# Design review: a nanobody against an ester cyclase

## The starting design

The target was an ester cyclase from an Anaerolineales bacterium, and the binder was a nanobody (VHH) of 123 residues. All structures and effects on binding described here were computed, and none was measured in a laboratory.

Target sequence, possibly one domain of the protein: MTPEEKMALVKGLILSRDVEAARQHPGLAEEIPMLQMLAIAFSDVEVAVPLQFCDGDWVATQAIYHQTHTGSFMGIPATNKRIKTEVLMFHRVVDGKIVQQHSQANSAEMMGELGALRRFDH

Starting nanobody: QVQLVESGGGLVQAGGSLRLSCAASGSIFSINAKGWYRQAPGKERELVAAIWGPNNIYYADSVKGRFTISRDNAKNTVYLQMNSLKPEDTAVYYCNFGVLFLKPDGPTVEDYWGKGTPVTVSS

The predicted pose of the binder on its target:
């Protein structure tokens, strides 16, 4: 695959958020339950990919998610708040398959926006 | 039915350490998210730490650098290592599991809570 084809593969999965397509990639297997949980917890998802590059087998991607907290997440009932999350991801693409994935997200900012220190109903 | 069992609480002097464990039992298809909450008498329940992916970890500011959350997905268990304990850490500690169920009508996430384990930190 060309660098452009590797980047397009990764970007397509990120933008579609298609769990069944992600399941076809061995390097995403451990992420599938998290993807399903997030799809239940958040709705009205808008994803942008402002930056992406490829070097060898590795694709680096910056993804910006805007999504609404409409389901339970981490014991926090739906707040209906619109949140912004930035995720930096690295994917290793070999023979048209993602075989490795690493990511970092601004988790403390996200949890702060969900009101993790706020009162919960009993 | 999923049941959560906490252990590892108790009485400890300030500066000491405790390790909390929470194990899930019953028929579980998948556990995606795990957290520890605490509630002191007369106070609101607060999220202490949460883990929902390899690099998706949250700590409350009051415990950052002192507490460490970890998980063993094969055992459906979450841990909270509590170091450098202070009297203000005195509370009942609760675990929370978000459990994914694959059902004929589609996947669902259900939240489960432990009964709580008391932690008392004496000065």
């Amino acid at each position: 695959m060309t660098p452009e084809e590797k980047m397009a593969l990764v970007k397509g999965l990120i933008l579609s958020r298609d769990v069944e397509a992600a399941r076809q990639h061995p390097g995403l297997a451990e992420e599938i339950p998290m993807l399903q949980m997030l799809a239940i917890a958040f709705s009205d998802v808008e994803v942008a990919v402002p930056l992406q590059f490829c070097d060898g087998d590795w694709v680096a991607t910056q993804a910006i998610y805007h999504q609404t907290h409409t389901g339970s997440f981490m014991g926090i009932p739906a707040t209906n708040k619109r949140i912004k999350t930035e995720v930096l991801m690295f994917h290793r693409v070999v023979d048209g398959k993602i075989v490795q994935q690493h990511s970092q997200a601004n988790s403390a900012e996200m949890m702060g926006e969900l009101g993790a220190l706020r009162r919960f109903d009993h | 039915q999923v049941q959560l069992v906490e252990s590892g609480g108790g009485l400890v002097q300030a500066g000491g350490s405790l390790r909390l464990s929470c194990a899930a039992s019953g028929s579980i298809f998948s556990i995606n998210a795990k957290g520890w909450y605490r509630q002191a008498p007369g106070k609101e329940r607060e999220l202490v730490a949460a883990i929902w992916g390899p690099n998706n970890i949250y700590y409350a500011d009051s415990v950052k650098g002192r507490f460490t959350i970890s998980r063993d997905n094969a055992k459906n268990t979450v841990y909270l290592q509590m170091n450098s304990l202070k009297p203000e850490d005195t509370a009942v500690y609760y675990c929370n599991f978000g459990v994914l169920f694959l059902k004929p009508d589609g996947p669902t996430v259900e939240d489960y809570w432990g009964k709580g384990t008391p932690v008392t930190v004496s000065s």

Numbering runs sequentially along each chain, not by an antibody scheme.

In the starting model, Trp52 of CDR2 lay among target Met34, Met37, Phe73, Met74, Ser107, Met110 and Met111. CDR1 and CDR3 covered the target's helical stretch from Pro33 to Ile40, while binder Leu47 and Tyr58 met target Ala116. Binder Tyr37 and Asn55 hydrogen-bonded to the target backbone at Met74 and Ser103, respectively. Binder Asp111 bonded to target Ser72, and framework Glu44 formed a salt bridge with target Arg119.

## The CDR flanks and the target's Pro33 to Ile40 stretch

The first variant carried Ile51Tyr + Ile57Leu, at CDR2 positions that only grazed target Met74 and Ser107, respectively. Its predicted affinity held steady, and the starting design remained the parent, the best design so far on which each variant was built. The new side chains stayed just as peripheral, which probably explains the indifference, although binder Pro54 picked up a contact with target Glu31.

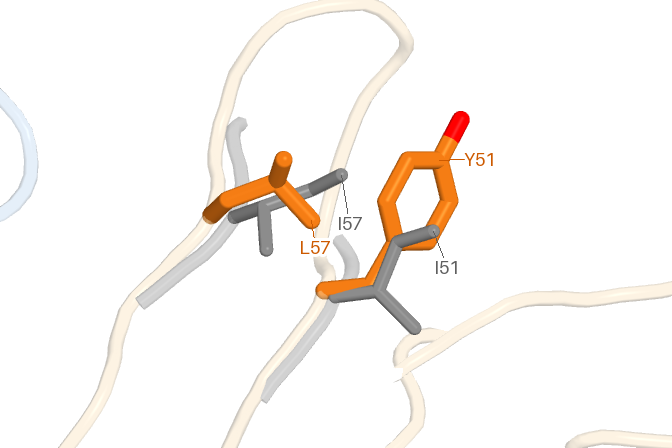
Ile51Tyr + Ile57Leu, with old side chains gray and new ones orange; target residues, blue in the close-ups, were too distant to draw here. Throughout, dashed lines are the polar contacts of just the one model drawn; a bond that most other predictions lack is treated as absent in the text.

Thr108Leu changed a CDR3 residue that brushed target Ile40. Swapping in leucine left a weaker predicted binder, and the parent was kept. The variant could not be placed reliably on the target, so no contacts were available to explain the loss.

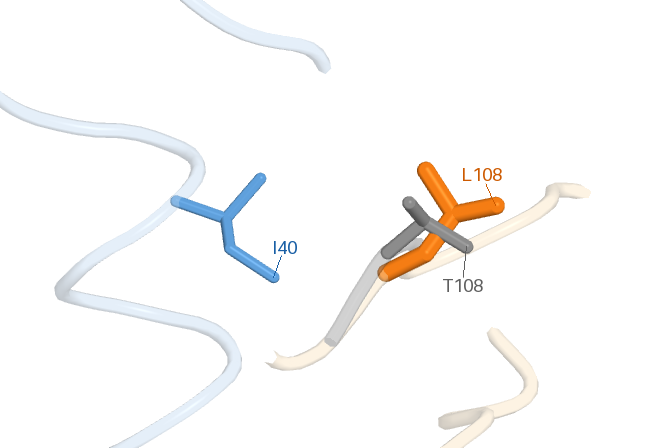
Thr108Leu beside target Ile40.

Asn32Phe + Asn56Leu replaced a CDR1 asparagine resting on target Pro33 and a CDR2 asparagine at the fringe of target Met34, Ala105 and Ser107. This variant's modelled grip was looser than the parent's, and it was dropped. Its binding position was uncertain. Either site may have disfavored a hydrophobic replacement, but the pair did not show which.

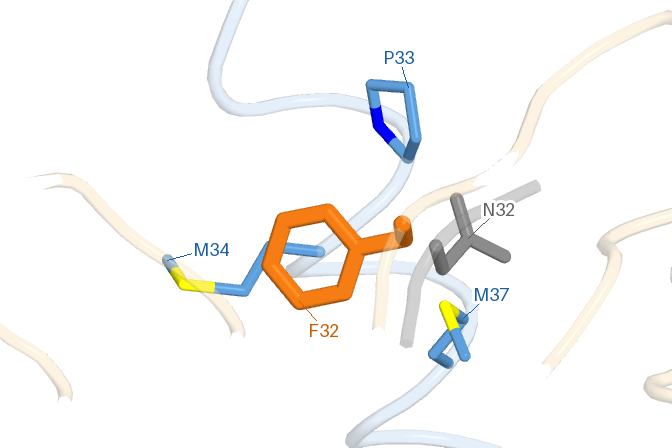
Asn32Phe with target Pro33, Met34 and Met37.

Next came Ala33Asn, where the CDR1 alanine sat against target Met37 and Met74. The computed verdict was neutral, and alanine stayed. Asparagine touched the same methionines, whose flexibility may have accommodated it without rewarding its polar group.

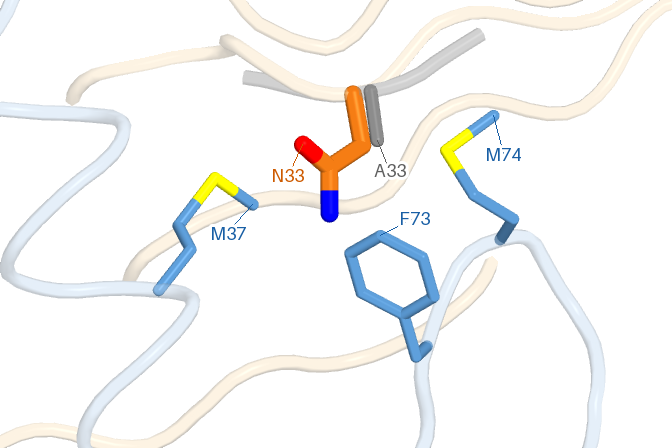
Ala33Asn with target Met37, Phe73 and Met74.

Gly53Gln added a side chain at a CDR2 position with no consistent target contact. The predicted grip was thereby left about as it was, and the mutation was not kept. Gln53 reached target Met34, and binder Leu100 reached target Met37. However, binder Ala33 lost target Met37, binder Trp52 lost target Met110, and binder Asn55 lost its backbone bond to target Ser103. The gains and losses plausibly cancelled.

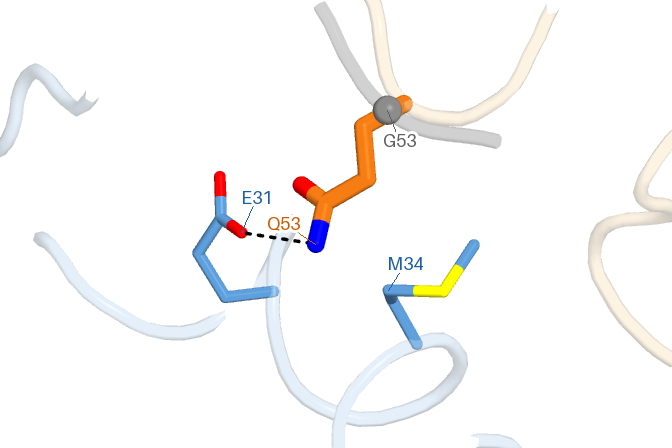
Gly53Gln with target Glu31 and Met34.

## CDR3 and the CDR2 tryptophan

Asp111Asn removed the charge from the CDR3 residue that hydrogen-bonded to target Ser72. Predicted affinity fell, so aspartate was retained. No dependable arrangement of the complex emerged. Because the two side chains are nearly the same size, the carboxylate's charge or its strength as a hydrogen-bond acceptor probably mattered.

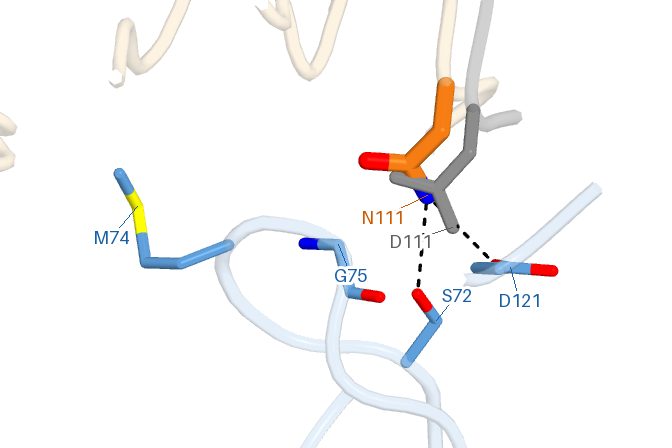
Asp111Asn with target Ser72, Met74, Gly75 and Asp121.

Leu100Val shortened a CDR3 side chain lying against target Pro33 and Gln36. With valine swapped in, the nanobody was expected to bind more weakly, and the parent stood. The model did not settle on a placement. Valine is also hydrophobic, but it branches closer to the backbone and may have lacked the reach to meet the helix.

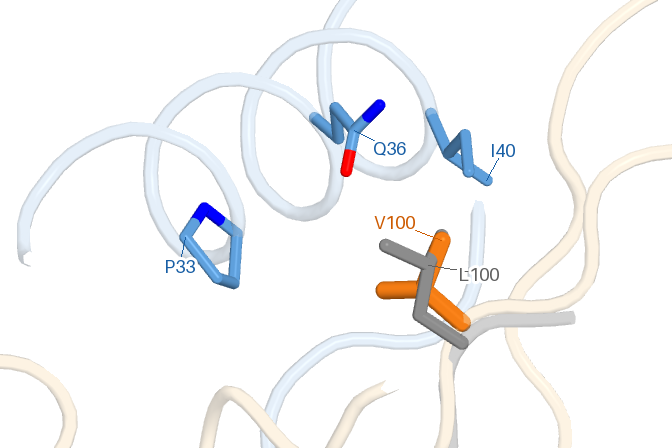
Leu100Val with target Pro33, Gln36 and Ile40.

Leu100Met + Pro107Gln changed that same leucine along with a CDR3 proline that rested on target Ile40. The variant's predicted grip was looser than before, and neither mutation was carried forward. Its contacts could not be read with confidence. Both replacements are more flexible than the originals and might have unsettled the loop, but their effects were not separated.

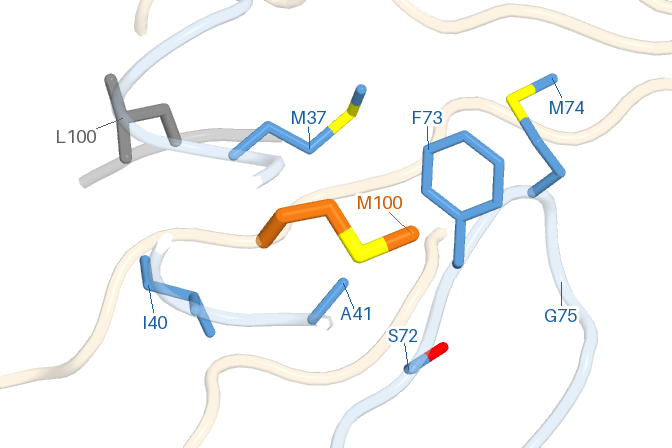
Leu100Met, with the variant laid onto the parent's pose, and target residues including Met37, Ile40, Phe73 and Met74.

Trp52Ser + Leu100Tyr shrank the tryptophan in the target's methionine-rich patch and enlarged the leucine on target Pro33 and Gln36. The computed verdict was a loss, leaving the parent in place. No trustworthy binding geometry was found. Serine would be expected to leave much of the patch uncovered, although the tyrosine could also have been responsible.

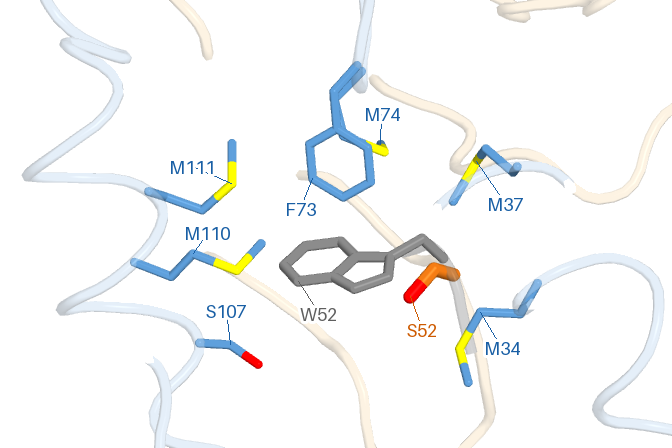
Trp52Ser, with the variant laid onto the parent's pose, among target Met34, Met37, Phe73, Met74, Ser107, Met110 and Met111.

## Around target Met34 and the neighboring strand

Asn32Asp gave a negative charge to the CDR1 residue on target Pro33. The modelled grip was thereby tightened, and this variant became the parent. Asp32 kept that contact, added target Met34 and Met37, and hydrogen-bonded to the Met34 backbone. Binder Pro54 also gained contacts with target Glu31 and Met34. A short carboxylate is well suited to accepting a bond from an exposed backbone NH in a helical turn, which likely accounted for the gain.

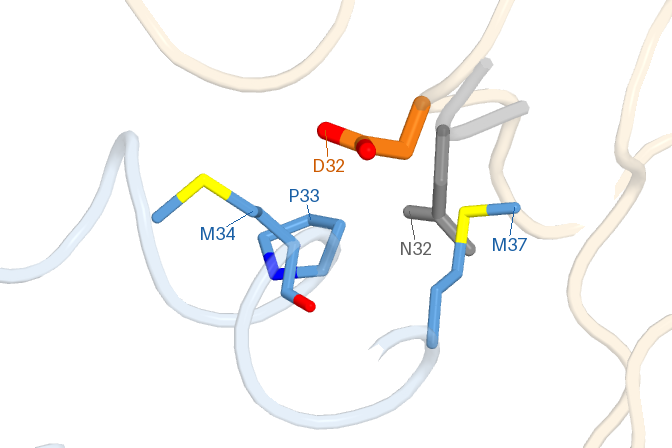
Asn32Asp with target Pro33, Met34 and Met37.

Pro54Arg + Asn55Tyr altered CDR2, where the proline touched target Glu30, Glu31 and Met34 and the asparagine bonded to the backbone of target Ser103. Predicted affinity rose, and both mutations joined Asp32 in the parent. Arg54 formed salt bridges with both glutamates. Tyr55 lay along target His102 and Ser103 and hydrogen-bonded to the histidine, and both new residues bonded to the backbone of target Gln101. Binder Asp32 lost its contact with target Met37. Pairing a positive charge with the acidic patch was a plausible benefit, but this variant alone could not assign the credit.

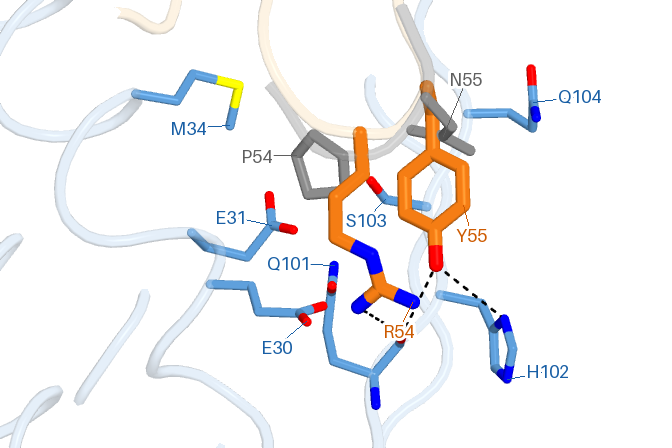
Pro54Arg + Asn55Tyr with target Glu30, Glu31, Met34 and Gln101 to Gln104.

Asp32Tyr put an aromatic ring in place of the aspartate that touched target Pro33 and Met34 and bonded to the latter's backbone. The swap left a far weaker predicted binder, and Asp32 stayed. The nanobody no longer had a well-defined position on the target. Loss of the backbone bond and crowding by the ring were both likely causes.

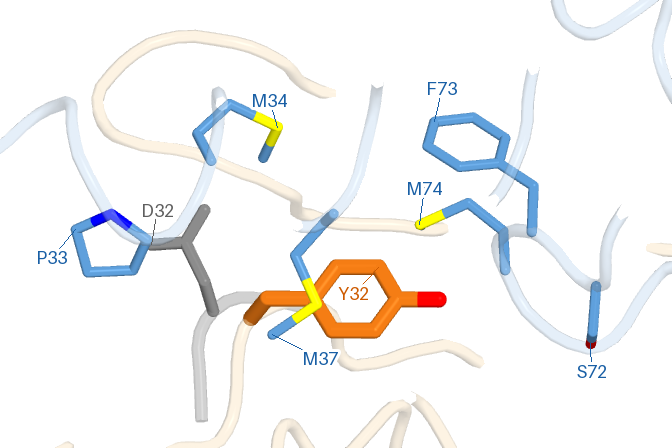
Asp32Tyr with target Pro33, Met34, Met37 and Ser72 to Met74.

## The target's Met74 loop

Asn96Ile changed a residue at the base of CDR3 that only skimmed target Met74 and Gly75. The variant's computed grip was tighter than before, and it became the parent. Ile96 settled against target Met74, while binder Trp52 traded that methionine for target Met110. Binder Asp111 gained a hydrogen bond to the backbone of target Gly75. A nonpolar neighbor probably suited the methionine better than an amide had.

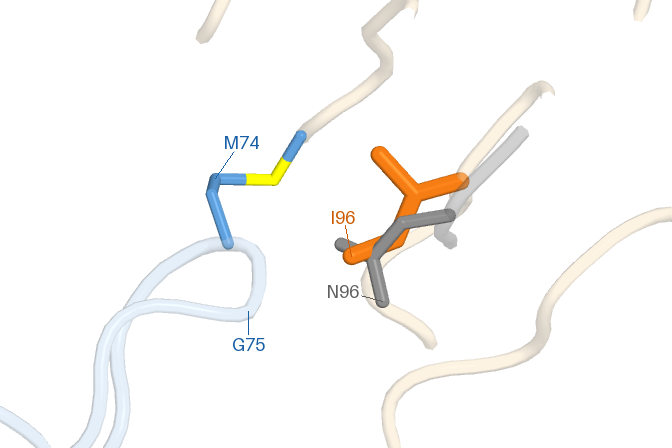
Asn96Ile with target Met74 and Gly75.

## CDR1 and CDR2 across the target's helices and strand

Tyr58Phe removed the hydroxyl from a CDR2 ring lying on target Ala108, Met111 and Ala116. The predicted verdict was neutral, so tyrosine was kept. Phenylalanine held those contacts and added target Leu117, suggesting that the ring did the work and the hydroxyl was dispensable.

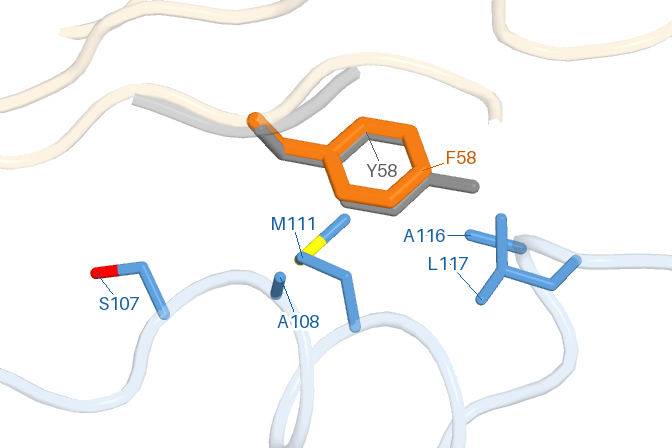
Tyr58Phe with target Ser107, Ala108, Met111, Ala116 and Leu117.

Asp32Leu + Gly35Ala altered CDR1. In this parent the aspartate touched target Pro33, Met34 and Met37 and made its backbone bond, while the glycine had only marginal contact with target Met74. The modelled grip was loosened greatly, and the variant was discarded. Leu32 touched the same residues without the hydrogen bond, and Ala35 made no lasting contact. Other contacts shifted in both directions: binder Ala50 and Trp52 gained target Met74, for example, while binder Tyr55 lost its bond to target Gln101. The missing bond at position 32 fitted the earlier results there, though a cost from Ala35 could not be excluded.

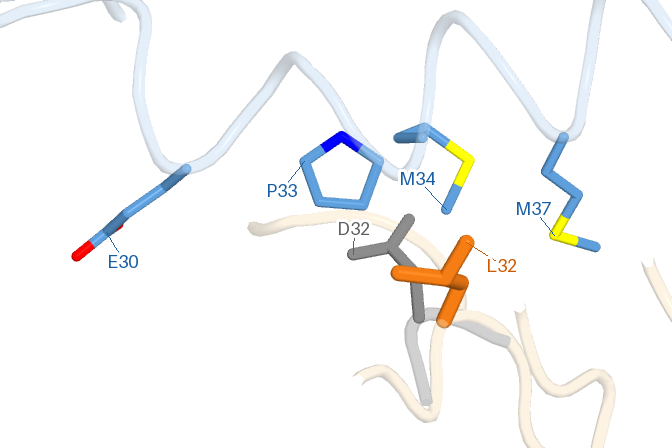
Asp32Leu with target Glu30, Pro33, Met34 and Met37.

Tyr55Asn restored the original residue where tyrosine lay along target Gln101 to Ser103 and bonded to Gln101 and His102. Predicted affinity held steady, and the parent kept Tyr55. Asparagine bonded instead to target Gln104 and the Ser103 backbone, apparently an equivalent way to hold the strand. This pointed to Arg54 as the main source of the earlier paired gain.

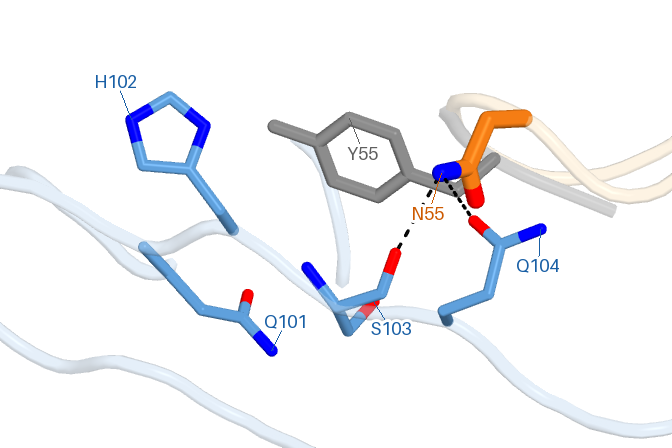
Tyr55Asn with target Gln101, His102, Ser103 and Gln104.

Tyr58Arg exchanged the ring on target Ala108, Met111 and Ala116 for a flexible, charged side chain. Swapping in arginine left a much weaker predicted binder, and it was rejected. Arg58 still reached target Ala108 and Met111 but lost Ala116. Since phenylalanine had been tolerated, the likely problem was losing the ring and placing a charge on a nonpolar surface.

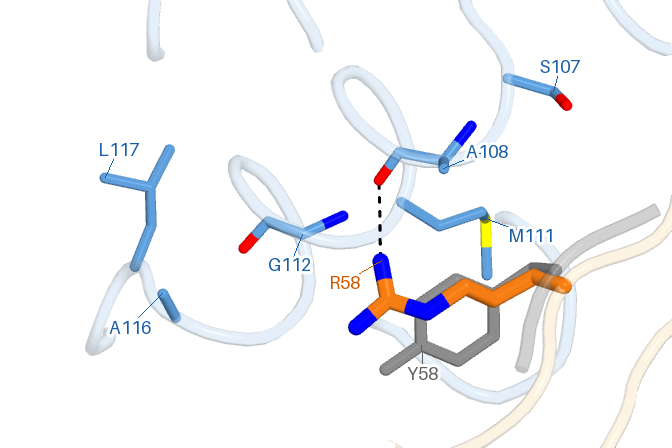
Tyr58Arg with target residues including Ala108, Met111, Ala116 and Leu117.

## The whole interface

The best design carried Asn32Asp + Pro54Arg + Asn55Tyr + Asn96Ile. It was predicted to bind far better than the starting design, although confidence in its modelled interface was only moderate.

Final nanobody: QVQLVESGGGLVQAGGSLRLSCAASGSIFSIDAKGWYRQAPGKERELVAAIWGRYNIYYADSVKGRFTISRDNAKNTVYLQMNSLKPEDTAVYYCIFGVLFLKPDGPTVEDYWGKGTPVTVSS

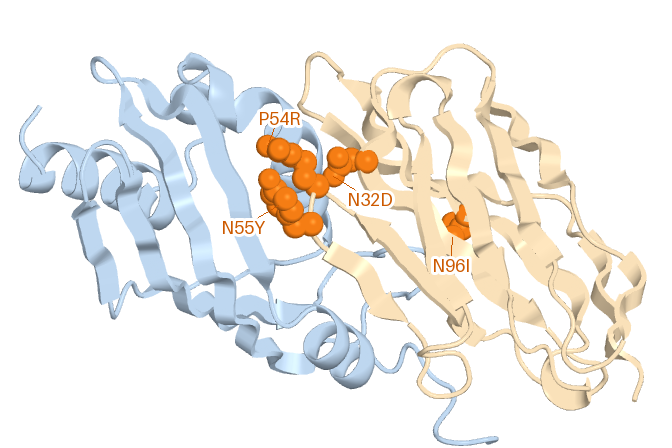
The final complex, with the target pale blue, the binder pale orange and the side chains that differ from the start as orange spheres.

The predictions favored a nonpolar center with carefully placed polar contacts around it. On the binder, that meant an aromatic ring at position 58, isoleucine at 96 against target Met74, and leucine at 100 against the target helix. Trp52 filled the methionine-rich patch, though it was never mutated alone. The favored charged residues were binder Asp32 at the target's Met34 backbone, binder Asp111 at target Ser72 and Gly75, and probably binder Arg54 at target Glu30 and Glu31. At binder position 55, either tyrosine or asparagine served to hydrogen-bond with the target strand.

The predictions disfavored bulky or hydrophobic replacements for binder Asp32, arginine at 58, valine at 100, leucine at 108 and asparagine at 111. Added hydrophobicity was favored where it met a target methionine from position 96, and disfavored in the variants where it displaced the aspartate that gripped the target's helical backbone.